A minibinder at the helix and strands of ErpA

A protein surface that mixes hydrocarbon, charge and exposed backbone sets its partner a problem of compromise. Covering the nonpolar parts releases water, but each polar group covered along with them loses its solvation and needs something in return. The bacterial iron-sulfur cluster insertion protein ErpA presented such a site, where a helix lay beside strands and loops, with leucines and phenylalanines interspersed among acidic residues. Its partner here was a helical minibinder of 79 residues.

The target sequence was: MITLTDKAAVKVKQLLESENATELALRVAVRPGGCSGYSYEMFFDGEFAADDLVQTFGDVKVVVDPASLQLLEGANLDYNDGLQDAGFKITNPNASRSCGCGQSFS

The starting binder sequence was: HRSRRERRFRRLLLVAQAAALTFRSAEDAVRVVARLVGRVSERNFRRAVRVMSRLMASGRFDDRHIRRNAVRVVRLLMQ

Predicted structure:
């Protein structure tokens, strides 16, 4: 189970609406790689496997495959609208260390 | 109404916009999109990374600016 903050849900919905693609869900995944051994991926997907975790936050669906969920359980996806720090932020309790870029962990 | 190619472009464009707002490394952001495109030349990958890098360094995060540059990234990767 992961969480998507209100700010993040609003931003994802805005992106989907701007491209008239509201049928798609935000897929969050973890892959080997990056400076710390694992990296996060976020992309939009319209196809779900039967064993995917699908969660709804407002009008936005978030999808996580079972293997990625083992590394994302309890993670929080937020969106920051600051001038120098704008962007999505992932806080992951399963990460003992994050690299300075914030896009990988170990 | 929309063709398969246009729907694929829209999905790639959405991914590129989200990647620009998620990653701090231009290369990592472009790599996510490039994986979904599939076959991408090294030259076009590096060209797309330069576009993404300039976007990230610009300090401009309005939706129109992000989208404009995301279009350029996707077009380069699909060449």
């Amino acid at each position: 189970m992961i969480t998507l903050t209100d700010k993040a849900a609003v931003k994802v919905k805005q992106l989907l609406e701007s491209e008239n693609a509201t049928e798609l869900a935000l897929r969050v995944a973890v892959r080997p790689g990056g400076c710390s051994g694992y990296s996060y991926e976020m992309f939009f997907d319209g196809e779900f496997a039967a064993d995917d975790l699908v969660q709804t936050f407002g009008d936005v669906k978030v999808v996580v495959d079972p293997a990625s969920l083992q590394l994302l359980e309890g993670a929080n996806l937020d969106y920051n609208d600051g001038l120098q720090d704008a962007g999505f932020k992932i806080t992951n309790p399963n990460a003992s260390r994050s690299c300075g870029c914030g896009q990988s962990f170990s | 109404h929309r063709s398969r190619r246009e729907r694929r472009f829209r999905r790639l464009l959405l991914v590129a916009q989200a990647a620009a707002l998620t990653f701090r490394s231009a290369e990592d952001a472009v790599r996510v999109v490039a994986r979904l495109v599939g076959r991408v030349s090294e030259r076009n990958f590096r060209r797309a990374v330069r576009v993404m890098s300039r976007l990230m360094a610009s300090g401009r995060f309005d939706d129109r600016h992000i989208r404009r540059n995301a279009v350029r990234v996707v077009r380069l990767l699909m060449q």

Each variant carried a single substitution and was compared with the best design so far, from which it was made. Nothing was measured in a laboratory: the structures and the effect of every substitution were computed predictions.

F61W was predicted to leave the stability of the complex about unchanged. In a binder loop, F61 had rested against target A86. Tryptophan kept that contact and reached target Q84, making a hydrogen bond to its backbone, while binder R24 lost a salt bridge to target D85. The gain and loss may have offset each other, and the starting design was retained.

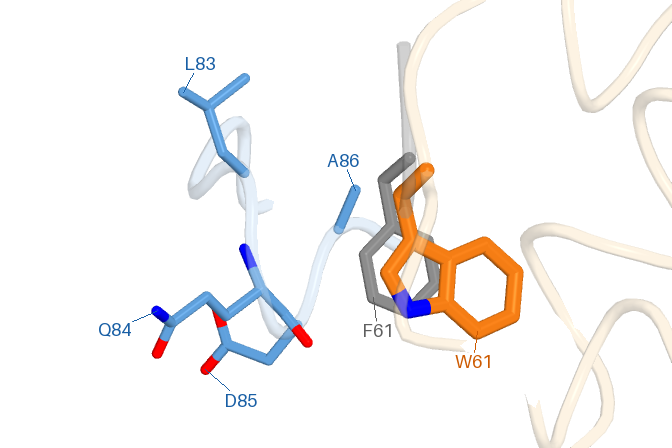
F61W is shown beside target L83, Q84, D85 and A86, with the old side chain in gray, the new one in orange and the target residues in blue. Dashes in these pictures mark polar contacts in a single prediction; a bond that most other predictions lack is treated as absent in the text.

According to the prediction, L36R made the binder far better at holding the target. Leucine and arginine at this position in the binder's second helix both lay against target F43. Elsewhere, binder R2 gained a hydrogen bond to the backbone of target N20, and binder T22 met target M42. These contacts hardly explained so large an effect, but arginine plausibly suited an aromatic ring with acidic neighbors, since it offers both a packing surface and a positive charge. This variant became the best design so far.

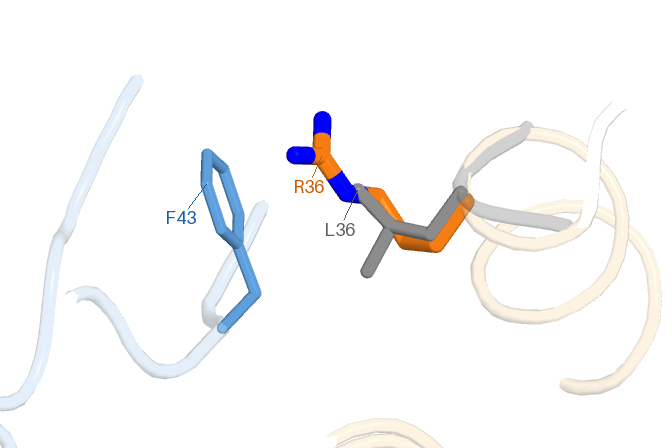
L36R is shown with target F43.

With L21Q, binding was likely to be comparable. In the first helix, binder L21 had touched target F88 and shared a backbone-to-backbone hydrogen bond with it. Glutamine preserved both interactions and added a hydrogen bond to target Y79. Binder R10 also reached target A21 and E23, while binder T22 drew away from target M42. The position apparently did not require a purely nonpolar side chain, but without a clear gain, leucine stayed.

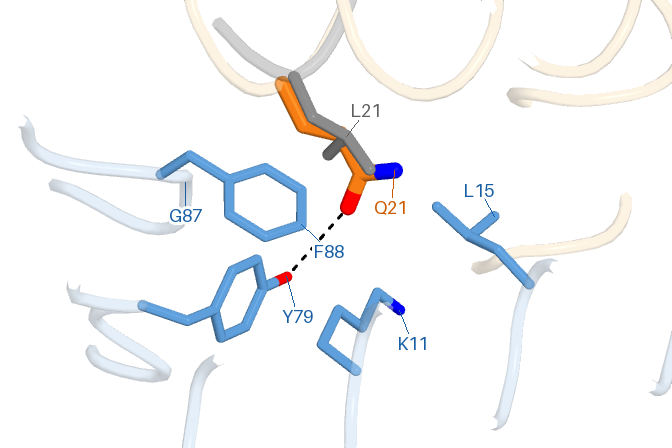
L21Q is shown among target K11, L15, Y79, G87 and F88.

In the F23Y variant, the modelled association was stronger than in the best design so far. This binder loop residue continued to lie against target Q103, but now also formed hydrogen bonds to the backbone of target Y40 and M42, and binder V32 came into contact with target E41. Tyrosine differs from phenylalanine only by a hydroxyl, which probably helped by satisfying polar backbone groups on the target strand. F23Y was carried forward with L36R.

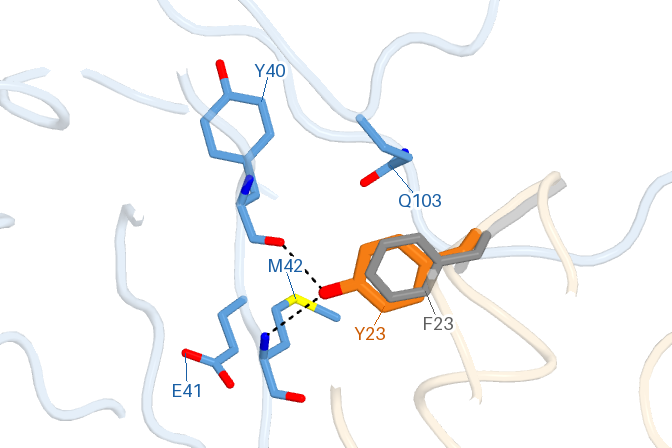
F23Y is shown with target Y40, E41, M42 and Q103.

L21W was predicted to destabilize the complex greatly. Tryptophan retained leucine's contacts with target A86 and F88, including the backbone hydrogen bond, and extended to target K11 and Y79. However, binder Y23 lost its bond to the backbone of target M42, and binder F61 left target A86. Since glutamine had been tolerated here, the bulk of the indole was the likelier difficulty. The substitution was set aside.

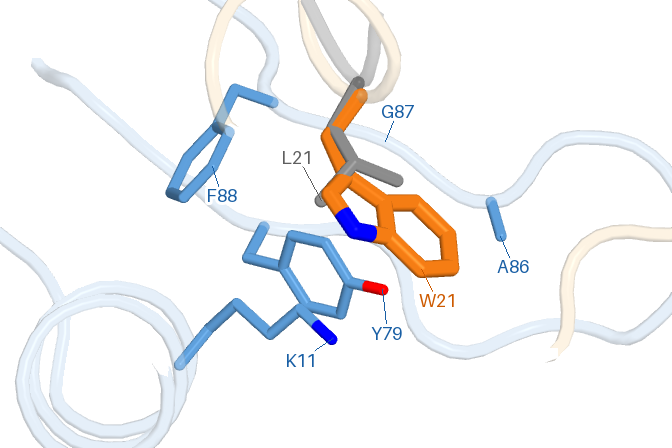
L21W is shown among target K11, Y79, A86, G87 and F88.

By the prediction, N69F made the binder no better or worse at holding the target. Neither side chain at this position in the fourth helix kept up any contact with ErpA, and asparagine was retained. The interactions of binder Y23 with target M42 and of binder F61 with target A86 lapsed here too, which suggested that their loss alone had not caused the large penalty of L21W.

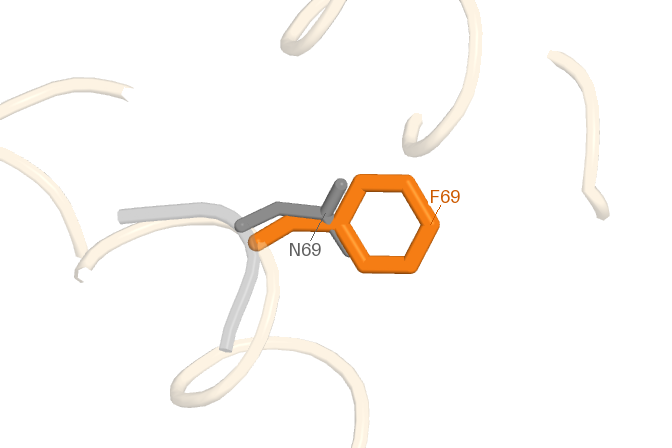
N69F is shown with no target residue near enough to be drawn.

If R35K was made, binding was expected to be poorer. In the second helix, binder R35 had formed a salt bridge with target E41 while lying against target R31, despite their like charges. Lysine kept the bridge and remained near that positive charge but no longer packed against it, and binder V32 lost touch with target E41. Flat guanidinium groups can stack on one another, so arginine may have supplied a fit that charge alone could not. R35 was kept.

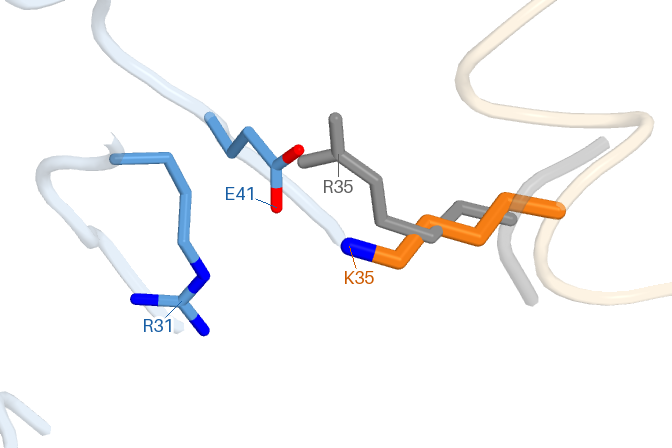
R35K is shown with target R31 and E41.

In the L13N variant, the computed attachment was weaker than in the best design so far. Binder L13, in the first helix, had leaned on target E19, which asparagine only grazed. Glutamate has a hydrocarbon stem beneath its charged tip, and leucine probably covered that stem better than a small polar amide could. Leucine remained.

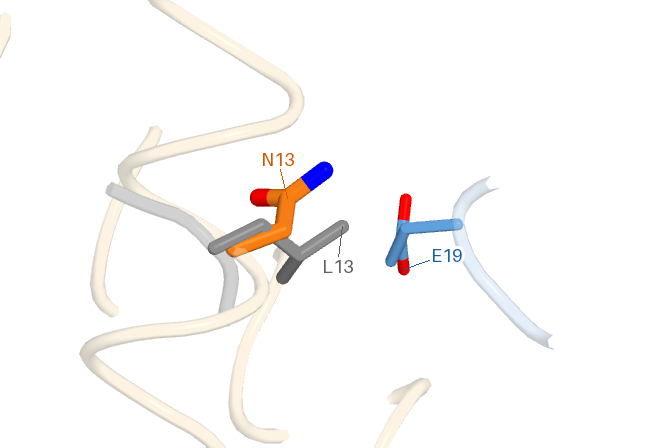
L13N is shown beside target E19.

Q17D sharply destabilized the modelled complex. From the first helix, binder Q17 had touched target L15 and made a hydrogen bond to target E19. Aspartate kept the former contact but lost the bond, and binder L13 and L14 parted from target E19 and L16, respectively. New interactions of binder R11 with target E23 and binder R67 with target S18 did not compensate. Replacing a hydrogen bond donor with a negative charge near a carboxylate was the probable cause, and the variant was dropped.

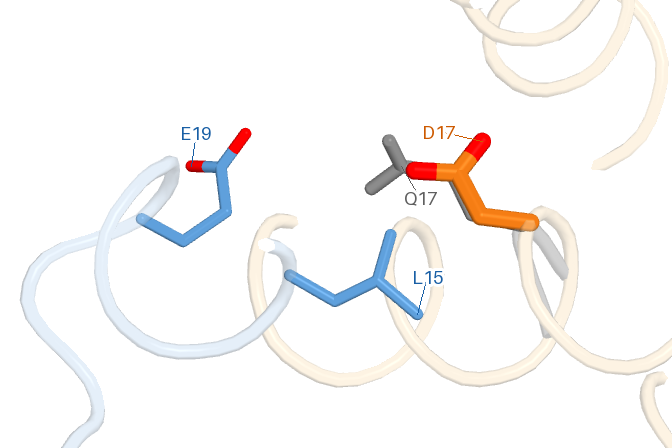
Q17D is shown with target L15 and E19.

According to the prediction, L14H left the binder far worse at holding the target. Binder L14 had projected from the first helix among target L15, L16, E19 and F44, where the target's helix met a strand. The histidine variant could not be placed reliably on ErpA, so its contacts were unknown. A polar ring presumably suited this largely nonpolar recess poorly, and L14 was retained.

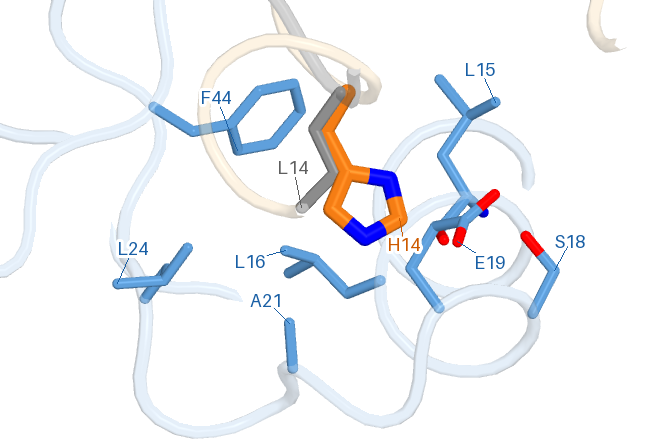
L14H is shown laid onto the earlier design's pose, near target L15, L16, E19, L24 and F44.

With V32Y, binding was likely to be much poorer. In the second helix, binder V32 had touched only target E41. Tyrosine spread across target E41, M42 and F43 and made hydrogen bonds to the backbone of M42 and F43. Meanwhile, binder V15 lost its packing against target F43, and binder Y23 its bond to target M42. The large ring seemed to have won its contacts by displacing its neighbors, and valine stayed.

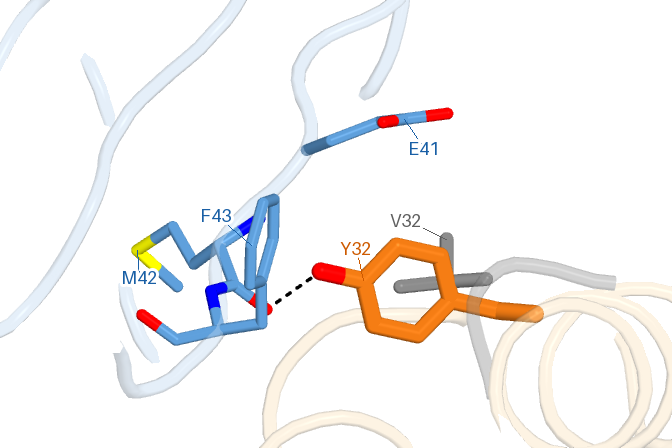
V32Y is shown with target E41, M42 and F43.

In the Q17F variant, the predicted association was far weaker than in the best design so far. Phenylalanine still met target L15 but could not reproduce glutamine's hydrogen bond to target E19. An acidic and an aromatic replacement had both forfeited that bond, which pointed to a need for a donor at this position. Q17 was kept.

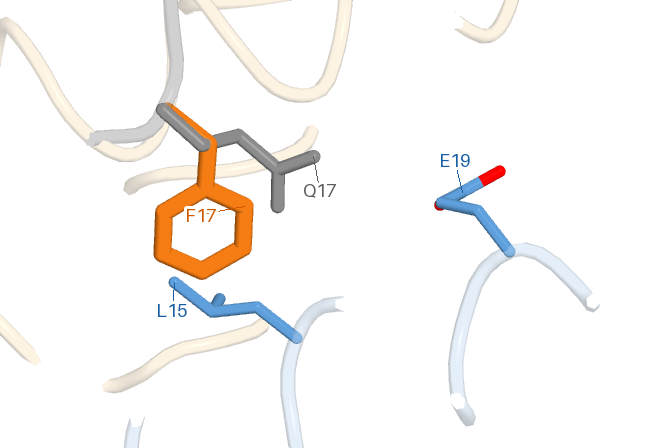
Q17F is shown with target L15 and E19.

L14F was computed to destabilize the complex severely. No dependable arrangement of the two proteins emerged to compare with leucine's fit among target L15, L16, E19 and F44. Because phenylalanine is nonpolar, polarity could not account for both this result and that of histidine. The recess more probably favored leucine's branched shape over a rigid, flat ring, and leucine again remained.

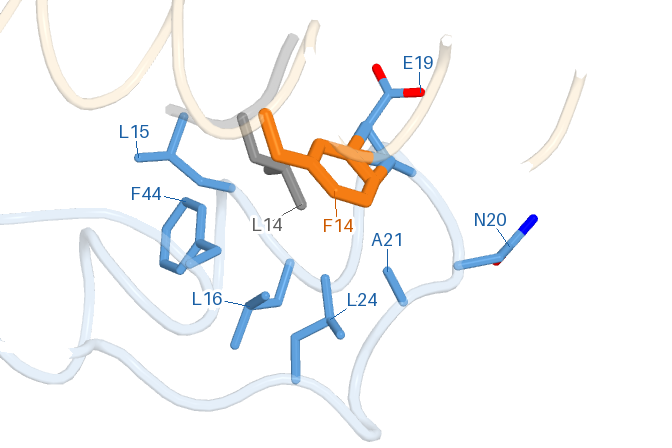
L14F is shown among target L15, L16, E19, L24 and F44.

By the prediction, R10E made the binder much worse at holding the target. In the best design so far, binder R10 of the first helix only brushed target E19 and N20, and glutamate made just a glancing contact with E19. Direct contacts therefore explained little. Repulsion acts over a longer distance, however, and the new carboxylate may have been unwelcome near target E19 and E23. The substitution was not kept.

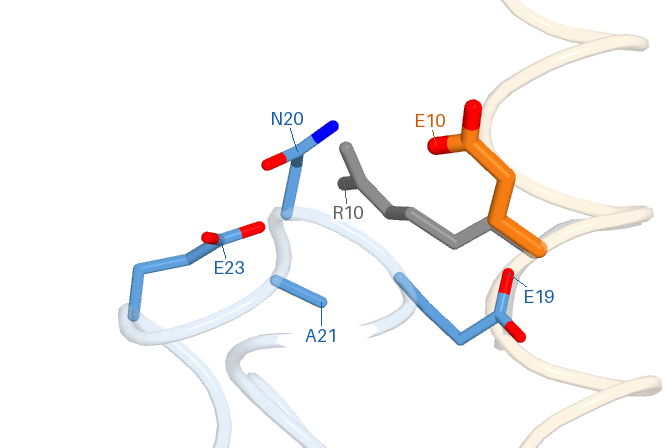
R10E is shown with target E19, N20, A21 and E23.

If V15W was made, binding was expected to be far poorer. Binder V15, in the first helix, had rested on target F43. Tryptophan kept that contact, added packing against target F44 and bonded to its backbone, while binder Y23 lost its bond to target M42. The contacts gave no clear reason for such a penalty, although the indole may have been too large for the helix to seat well. This variant was discarded.

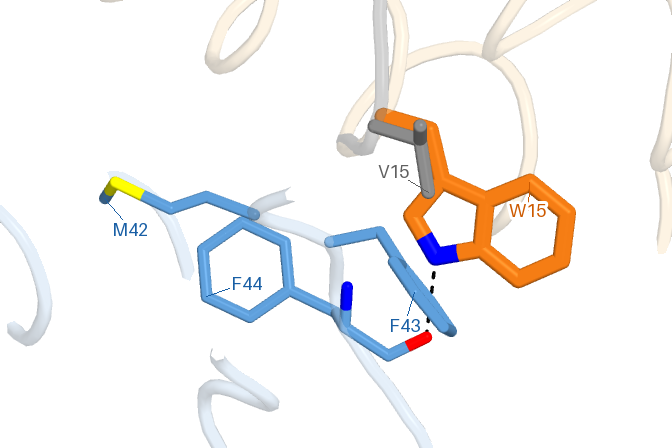
V15W is shown with target M42, F43 and F44.

In the A18L variant, the modelled attachment was stronger than in the best design so far. The methyl group of binder A18, in the first helix, had scarcely reached target F44 and F88, whereas leucine settled against both and against target M42. Filling this nonpolar space apparently outweighed the loss of binder Y23's bond to target M42 and binder V32's contact with target E41. A18L joined L36R and F23Y.

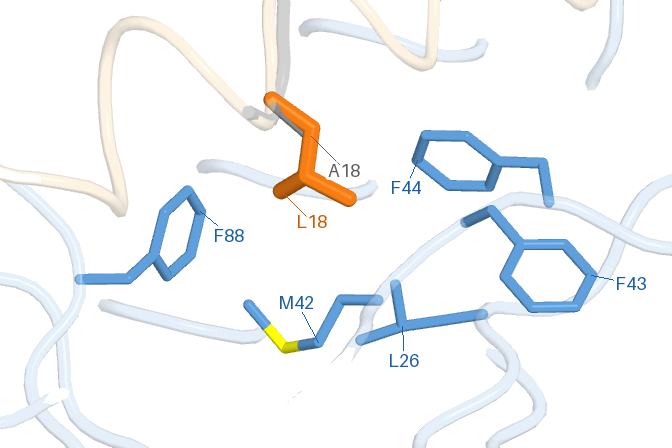
A18L is shown among target L26, M42, F43, F44 and F88.

V15T was predicted to stabilize the complex. Threonine preserved valine's contact with target F43 and added a hydrogen bond to the backbone of target F44. Binder R11 now reached target F44 as well, and binder L18 extended its packing to target L26 and F43. Tryptophan had bonded to the same residue's backbone, so threonine's advantage probably lay in doing so within nearly the volume of valine. V15T was carried forward.

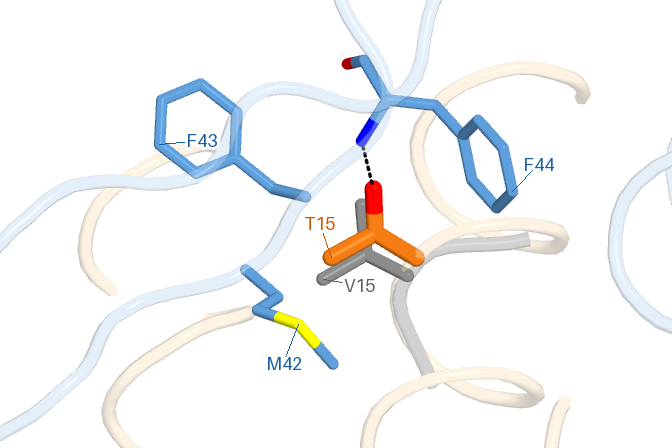
V15T is shown with target M42, F43 and F44.

According to the prediction, R10I left the binder about equally able to hold the target. By this stage binder R10 lay against target E19 and A21, bonded to the backbone of target N20 and formed a salt bridge with target E23. Isoleucine merely skimmed target E19 and A21. Arginine's interactions thus seemed dispensable, and the earlier penalty of glutamate was better attributed to its negative charge. R10 was left in place.

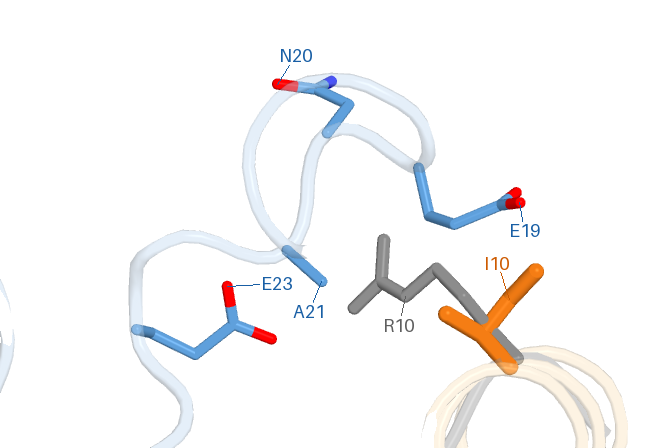
R10I is shown with target E19, N20, A21 and E23.

The best design overall was V15T/A18L/F23Y/L36R, which had a confidently modelled interface and was predicted to bind far better than the starting design.

Its sequence was: HRSRRERRFRRLLLTAQLAALTYRSAEDAVRVVARRVGRVSERNFRRAVRVMSRLMASGRFDDRHIRRNAVRVVRLLMQ

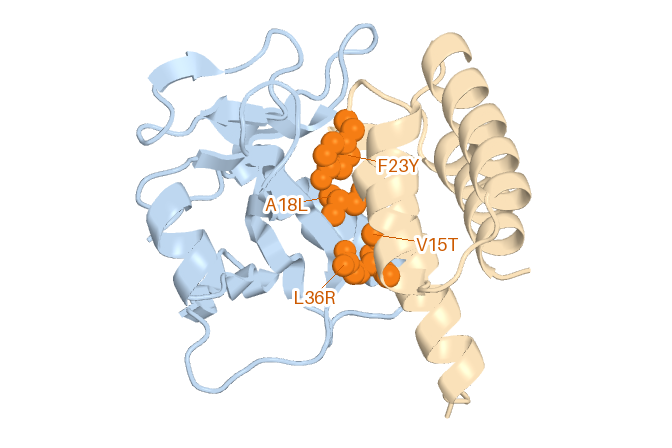
The whole final complex is shown with the target in pale blue, the binder in pale orange and the side chains of V15T/A18L/F23Y/L36R as orange spheres.

Taken together, the predictions favored a first helix that fitted the target's nonpolar surface with side chains of moderate size. Binder L14 sat among target L15, L16 and F44, binder L18 covered target M42, F44 and F88, and binder L13 rested on target E19. Binder position 21 accepted leucine or glutamine, each keeping the backbone hydrogen bond with target F88. Around this core, the preferred polar groups had definite partners: binder Q17 with target E19, binder T15 with the backbone of target F44, and binder Y23 with the backbone of target Y40 and, less consistently, M42. In the second helix, arginine was favored at binder positions 35 and 36, where in the final model both paired with target E41 while lying against target R31 and F43, respectively.

The predictions disfavored rings at binder positions 14 and 17, bulky aromatics at 15, 21 and 32, asparagine at 13, lysine at 35, and negative charge at 10 or 17, near target E19. Binder positions 61 and 69 were indifferent to the substitutions tried. Added contacts alone were a poor guide to predicted binding, which appeared to benefit when a side chain matched the local chemistry and also fitted the space available.